# Editing a nanobody against a VRR-NUC domain-containing protein

Target, a VRR-NUC domain-containing protein: MTPEAKVKRKITAKLKEMGAYYFYPMTGGYGRSGVPDIIGCYKSRFFGIEVKAGKNKPTALQMKNLREIEEQGGLALVVNEDNVSHIEEFLR

Starting nanobody: QVQLVESGGGLVQAGGSLRLSCAASGRTSRIRFMAWFRQAPGKEREFVAAVYWSGITDYADSVKGRFTISRDNAKNTVFLQMNSLKPEDTAVYYCAARNIVGSPSDEDYYDYWGQGTQVTVSS

Predicted complex (target, then binder):
Amino acid sequence: MTPEAKVKRKITAKLKEMGAYYFYPMTGGYGRSGVPDIIGCYKSRFFGIEVKAGKNKPTALQMKNLREIEEQGGLALVVNEDNVSHIEEFLR
Amino acid sequence: QVQLVESGGGLVQAGGSLRLSCAASGRTSRIRFMAWFRQAPGKEREFVAAVYWSGITDYADSVKGRFTISRDNAKNTVFLQMNSLKPEDTAVYYCAARNIVGSPSDEDYYDYWGQGTQVTVSS
């Protein structure tokens, strides 16, 4: 299991425990490039989570998508090993 | 728009203390956390400390145990209590704020920056 997959597993375990609605966007060659790894809704708020491992950063396109979510009043998160434990507080 | 104004900088002897303040005004309701960065002459700007909206804090290793970041209950003001100051702490200290949650040390993602306040630690 890759480091990023381990982080993603921790995120989704917490989202499930919280009762959040979430899914993994799949484009199939259609739709937007650089969308967050996890999209969902928690207590009437749309969220997008970009999952990273270690020192990896979002690409410019991934950041553009996160900023567009935030500009519309959604919650935009970049989550790695260092902050995954706080995800419920981030979404609250 | 958010405006950030730092205050509390100055000259202090080594071993001394200073408390920096950062007041945020404007559309502050979407800020997710605030941070302090610093830049010494001839060096790259570096992360110092961050506080999340919830009160969670993060610190650079070089300041752990000496600096404390906090946020007042009324919100919109963040403090940096700097104790046991060393000449190496001499820098311009910048307040920054961001709406996107992420690694606190990644300065590229901070949406708003203050003008900076000078801290000088004499030996």

The target site combined a helix bearing Met63, Leu66, Arg67 and Glu70, a strand from Leu75 to Val78, and a patch around His86, Glu89 and Phe90. Its other charged residues included Arg45, Lys57 and Arg92.

All structures and binding outcomes here were computed, not measured. Each trial modified the template, the best design so far. Edited residues belong to the binder, and their contact partners to the target.

## Trial 1: Arg30→Gly + Asn99→Val + Gly102→Ala

Arg30 in CDR1 formed a salt bridge with Glu70. In CDR3, Asn99 hydrogen-bonded to Glu70, and Gly102 grazed Val78 and Asn83. The edits were predicted to weaken binding. Val99 rested against Glu70 and Ala102 against Val78, perhaps too little to repay the lost polar bonds.

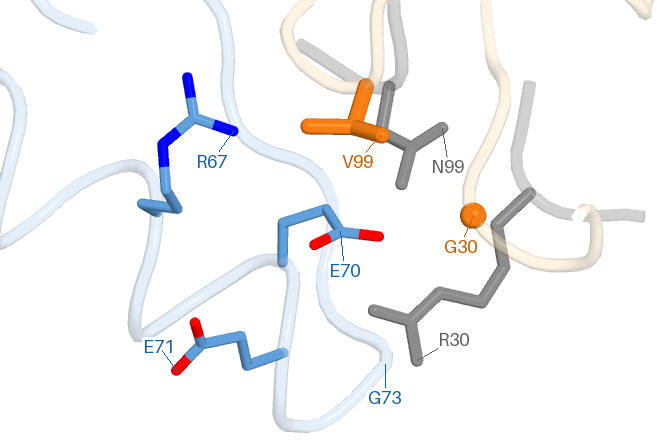
Arg30→Gly and Asn99→Val (old side chains gray, new orange) with target Arg67, Glu70 and Glu71 (blue). Each close-up shows one of several predicted models, with close polar atoms joined by dashes; a bond that most other predictions lack is treated as absent in the text.

## Trial 2: Ile100→Phe + Asp106→Tyr + Asp111→Tyr

In CDR3, Ile100 lay against Leu66, Arg67 and Ala76, while Asp106 and Asp111 paired with Lys57 and Arg67, respectively. This combination was expected to reduce affinity. Phe100 touched Met63, Ala76 and Val78, and both tyrosines made hydrogen bonds. Losing both aspartate salt bridges and that of binder Arg30 probably outweighed these contacts.

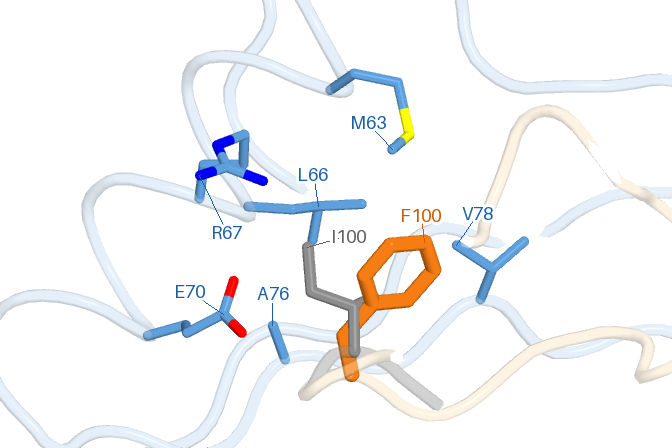
Ile100→Phe with target Met63, Leu66, Arg67, Ala76 and Val78.

## Trial 3: Arg30→Phe + Val101→Ser + Asp106→Asn

Arg30 and Asp106 supplied salt bridges. Val101 in CDR3 bonded backbone to backbone with Ala76 and Val78, its side chain meeting Leu77 and Phe90. Binding was predicted to weaken greatly, and no reliable complex emerged. Removing two charges and a hydrophobic contact together may explain this.

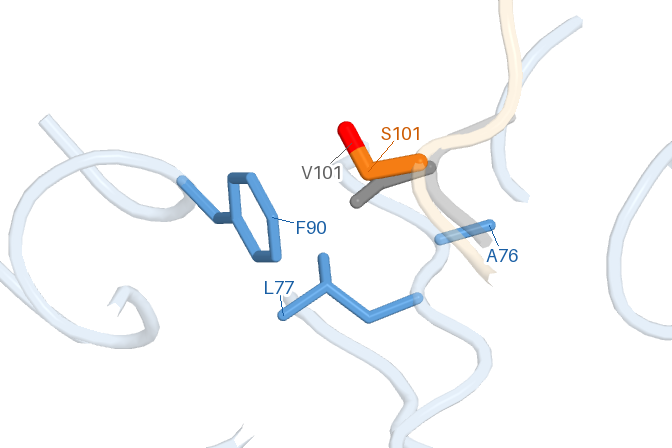
Val101→Ser with target Ala76, Leu77 and Phe90.

## Trial 4: Tyr52→Asn + Ile100→Tyr

Tyr52 in CDR2 leaned on Phe90, and Ile100 touched both helix and strand. The pair was expected to reduce affinity sharply. The binder could not be placed confidently, so crowding by Tyr100 and lost packing at Asn52 remained conjectures.

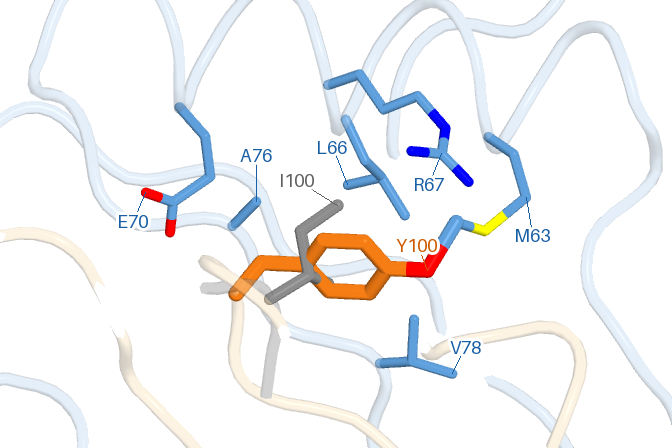
Ile100→Tyr with target Leu66, Arg67 and Ala76.

## Trial 5: Tyr52→His + Ile100→Val + Asp108→Glu

Tyr52 and Ile100 held those same contacts, while Asp108 in CDR3 had no lasting partner. Predicted to strengthen binding, this design became the template. His52 stayed on Phe90, Val100 touched Met63 and Ala76, and Glu108 formed a salt bridge with Lys57. Glutamate's longer reach may have helped, although no edit was isolated.

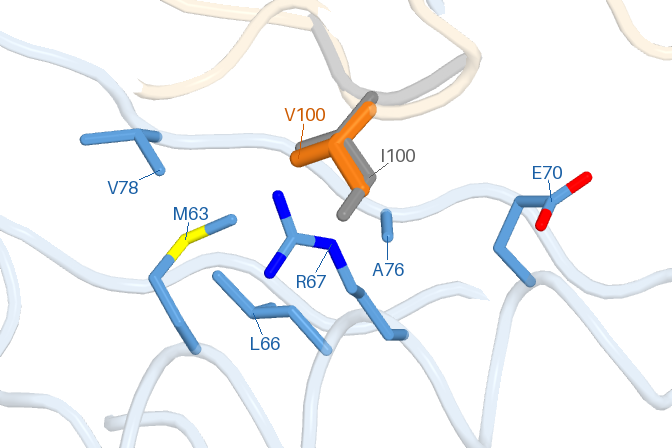
Ile100→Val with target Met63, Leu66, Arg67 and Ala76.

## Trial 6: Arg32→Tyr + Glu108→Gly + Tyr109→Leu

Arg32 in CDR1 sat near the like-charged Arg45, Glu108 paired with Lys57, and Tyr109 touched Lys57 and Met63. A large reduction in affinity was expected. Tyr32 hydrogen-bonded to Arg45 and the Gly108 backbone to Arg67, but Leu109 kept only Met63. Reduced packing and lost salt bridges at binder positions 108 and 30 were plausible causes.

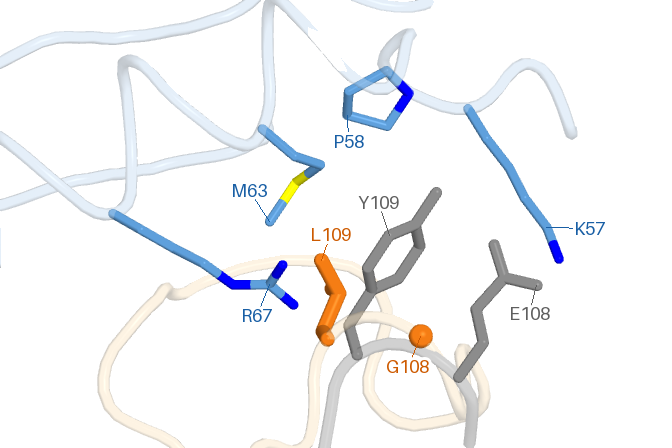
Tyr109→Leu and Glu108→Gly with target Lys57, Pro58, Met63 and Arg67.

## Trial 7: Ile56→Ser

Ile56 in CDR2 lay across His86, Glu89 and Phe90. This single edit was predicted to weaken binding severely. Ser56 and binder Ser54 both gained hydrogen bonds to Glu89, but the packing disappeared. Such bonds compete with water and apparently could not replace a nonpolar surface.

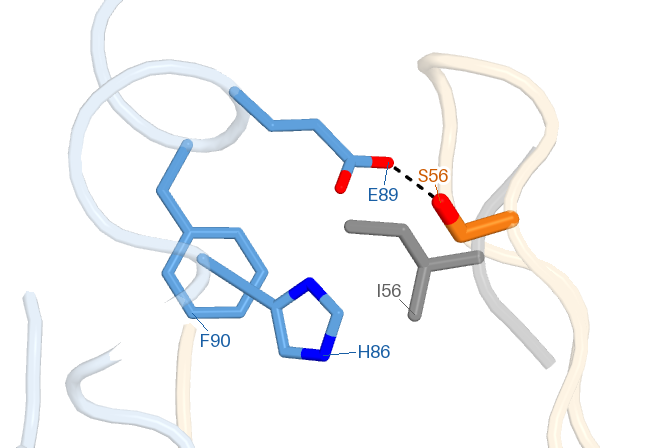
Ile56→Ser with target His86, Glu89 and Phe90.

## Trial 8: Ile56→Val + Val101→Asp + Ser103→Val

Ile56 and Val101 shared Phe90 as a partner, and Ser103 in CDR3 brushed Asn83. The changes were expected to reduce affinity. Val56 lost Phe90, and Val103 made only glancing contacts. Asp101 preserved the backbone bonds but pressed a charge against Leu77 and Phe90, probably at a cost in desolvation.

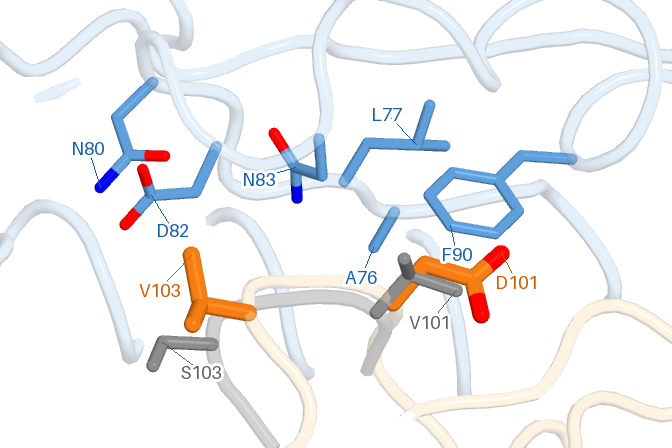
Val101→Asp and Ser103→Val with target Ala76, Leu77, Asn83 and Phe90.

## Trial 9: Val100→Ile

Val100 touched Met63 and Ala76. Restoring isoleucine was predicted to strengthen binding, and the edit was kept. Ile100 also reached Leu66, Arg67 and Glu70, its extra carbon apparently filling the space better. The gain in trial 5 therefore probably came from His52, Glu108 or both.

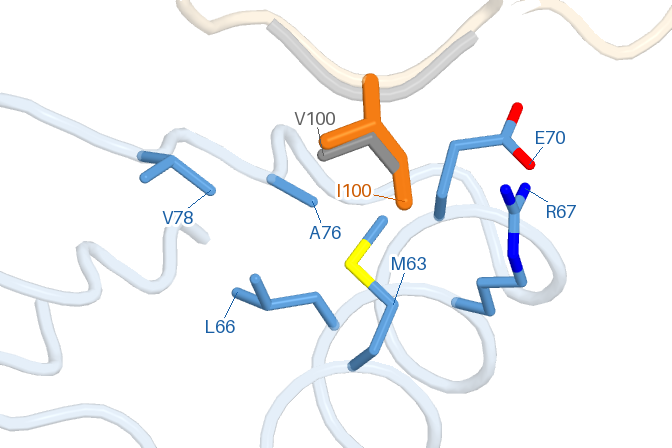
Val100→Ile with target Met63, Leu66, Arg67, Glu70 and Ala76.

## Trial 10: Arg32→Gln + Trp53→Arg

Arg32 remained near Arg45, and Trp53 in CDR2 had no consistent contact. The pair was expected to enhance affinity and entered the template. Gln32 grazed Leu75, while Arg53 hydrogen-bonded to the Arg92 backbone. Relief of repulsion at position 32 may have helped, though Arg53 itself lay near Arg45.

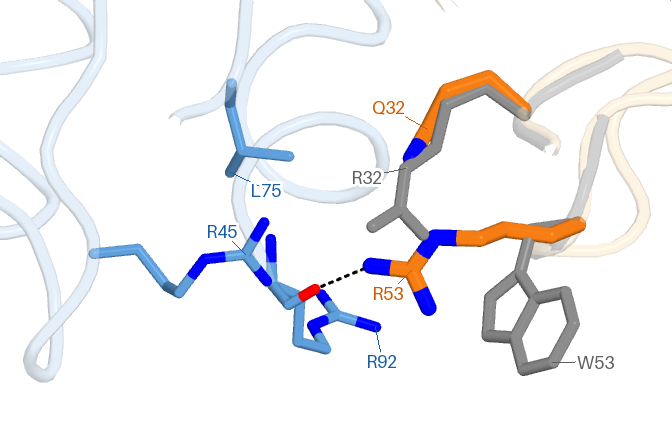
Trp53→Arg and Arg32→Gln with target Arg45, Leu75 and Arg92.

## Trial 11: Arg98→Met + Asn99→Val + Ile100→Val

In CDR3, Arg98 lacked a steady partner, Asn99 hydrogen-bonded to Glu70, and Ile100 touched Leu66, Arg67, Glu70 and Ala76. Binding was predicted to strengthen, so all three edits were carried forward. Val100 held those contacts plus Met63, Val99 rested on Glu70, and Met98 had no steady partner either. Binder Arg53, Ser54 and Tyr109 gained contacts, suggesting a subtle repositioning that no single edit could claim.

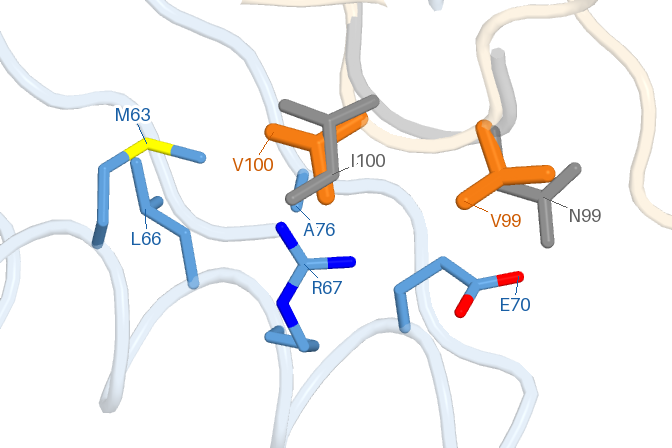
Ile100→Val and Asn99→Val with target Met63, Leu66, Arg67, Glu70 and Ala76.

## Trial 12: Arg30→Ser + Val99→Asn

Arg30 formed a salt bridge with Glu70, which Val99 also touched. Predicted binding was essentially unchanged, and the template stood. Both new residues hydrogen-bonded to Glu70, and binder Arg27 took over the salt bridge, which may have compensated.

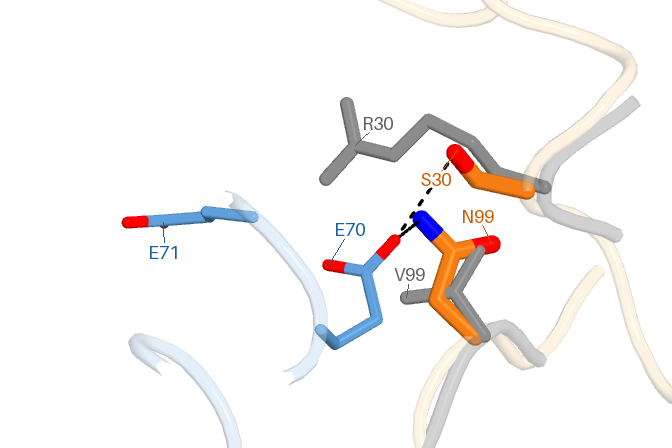
Arg30→Ser and Val99→Asn with target Glu70 and Glu71.

## Trial 13: Arg53→Leu + Ser54→Asp

In CDR2, Arg53 bonded to the Phe90 and Arg92 backbones, and Ser54 touched Glu89. These edits were expected to reduce affinity. Leu53 made no lasting contact. Asp54 paired with Arg92 but also lay against Glu89, where like charges may have repelled.

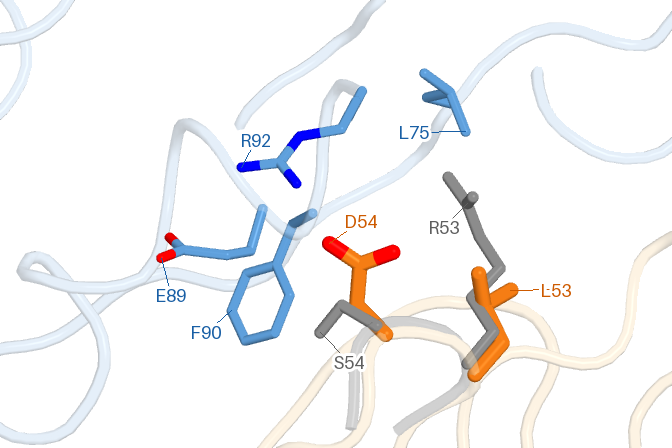
Arg53→Leu and Ser54→Asp with target Glu89, Phe90 and Arg92.

## Trial 14: Val100→Pro + Val101→Ala

Val100 sat between the helix and Ala76, and Val101 against Leu77 and Phe90. The pair was predicted to weaken binding substantially. Pro100 lost Glu70, and Ala101 kept its backbone bonds but lost both hydrophobic partners. Strand pairing alone seemed insufficient, although proline may also have strained the loop.

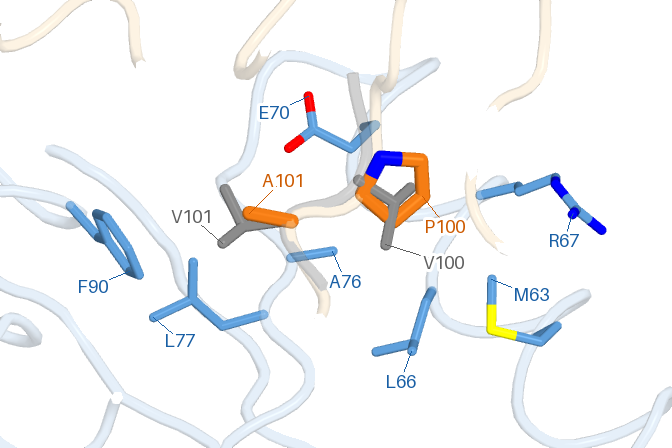
Val100→Pro and Val101→Ala with target Met63, Glu70, Ala76, Leu77 and Phe90.

## Trial 15: Gln32→Tyr + Gly102→Ile + Tyr109→Ile

Gln32 skimmed Leu75 and Phe90, Gly102 brushed Val78 and Asn83, and Tyr109 covered Pro58, Met63 and Val78. Affinity was expected to fall steeply. No dependable structure was available to explain why, but bulk beside the paired strand and loss of the Tyr109 ring were both candidates.

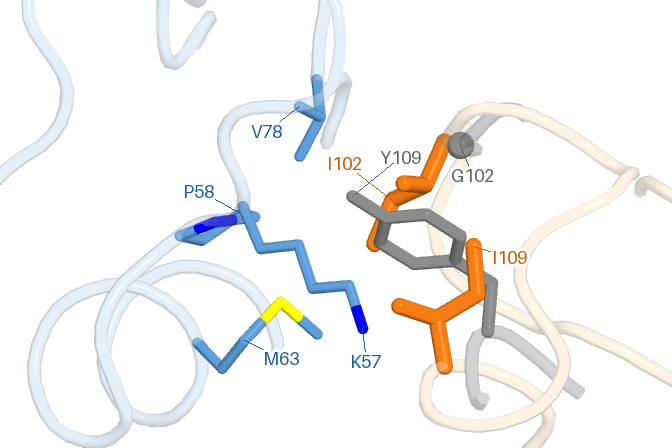
Tyr109→Ile and Gly102→Ile with target Pro58, Met63 and Val78.

## Trial 16: Arg53→Asn

Arg53 bonded to the Phe90 and Arg92 backbones while lying near Arg45. Expected affinity stayed about level, and the template was retained. Asn53 had no steady contact, so arginine's bonds were perhaps offset by repulsion. The loss in trial 13 thus more likely reflected Asp54 or leucine itself.

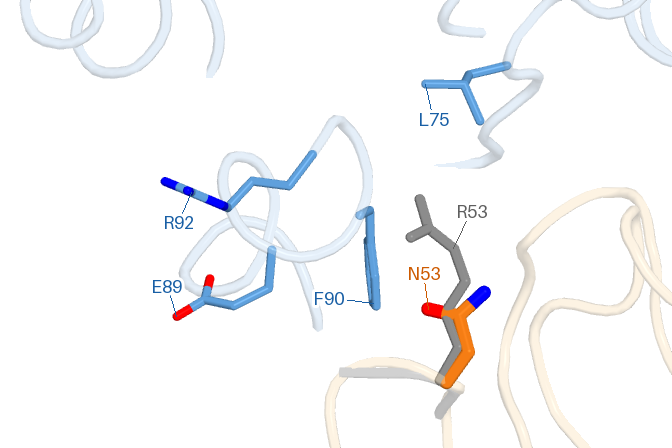
Arg53→Asn with target Leu75, Glu89, Phe90 and Arg92.

## The resulting design

The best design came from trial 11: QVQLVESGGGLVQAGGSLRLSCAASGRTSRIQFMAWFRQAPGKEREFVAAVHRSGITDYADSVKGRFTISRDNAKNTVFLQMNSLKPEDTAVYYCAAMVVVGSPSDEEYYDYWGQGTQVTVSS

It carried Arg32→Gln + Tyr52→His + Trp53→Arg + Arg98→Met + Asn99→Val + Ile100→Val + Asp108→Glu, which together were predicted to strengthen binding greatly over the start.

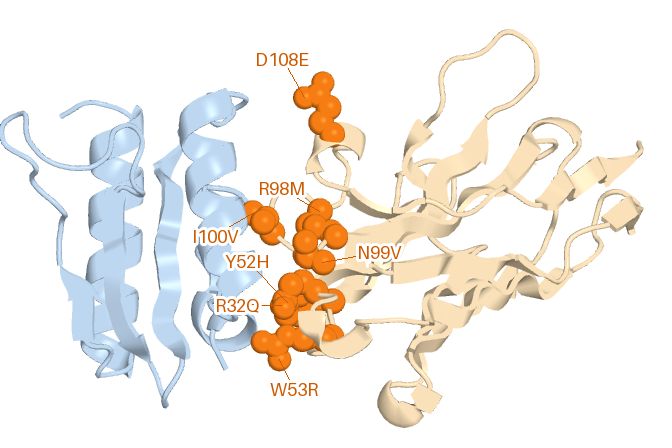
The final complex, with the target pale blue, the binder pale orange and altered side chains as orange spheres.

## What the predictions favored

The predictions favored a hydrophobic center built on CDR3. Binder position 101 paired with the target strand, and its valine covered target Leu77 and Phe90. Position 100 suited a branched aliphatic residue, with isoleucine beating valine in the only direct comparison. In CDR2, Ile56 against target His86 and Glu89 had the strongest single-edit support. Binder Gly102 and Tyr109 appeared worth keeping, though they were changed only in combinations.

Around this center, the favored designs matched charges: binder Arg30 with target Glu70, binder Asp106 and Glu108 with target Lys57, and binder Asp111 with target Arg67. Binder position 53 tolerated arginine or asparagine.

The clearest thing to avoid was serine at binder position 56. Combined edits also argued against aromatic residues or proline at 100, smaller, polar or charged residues at 101, aspartate at 54, and giving up salt bridges without replacing them.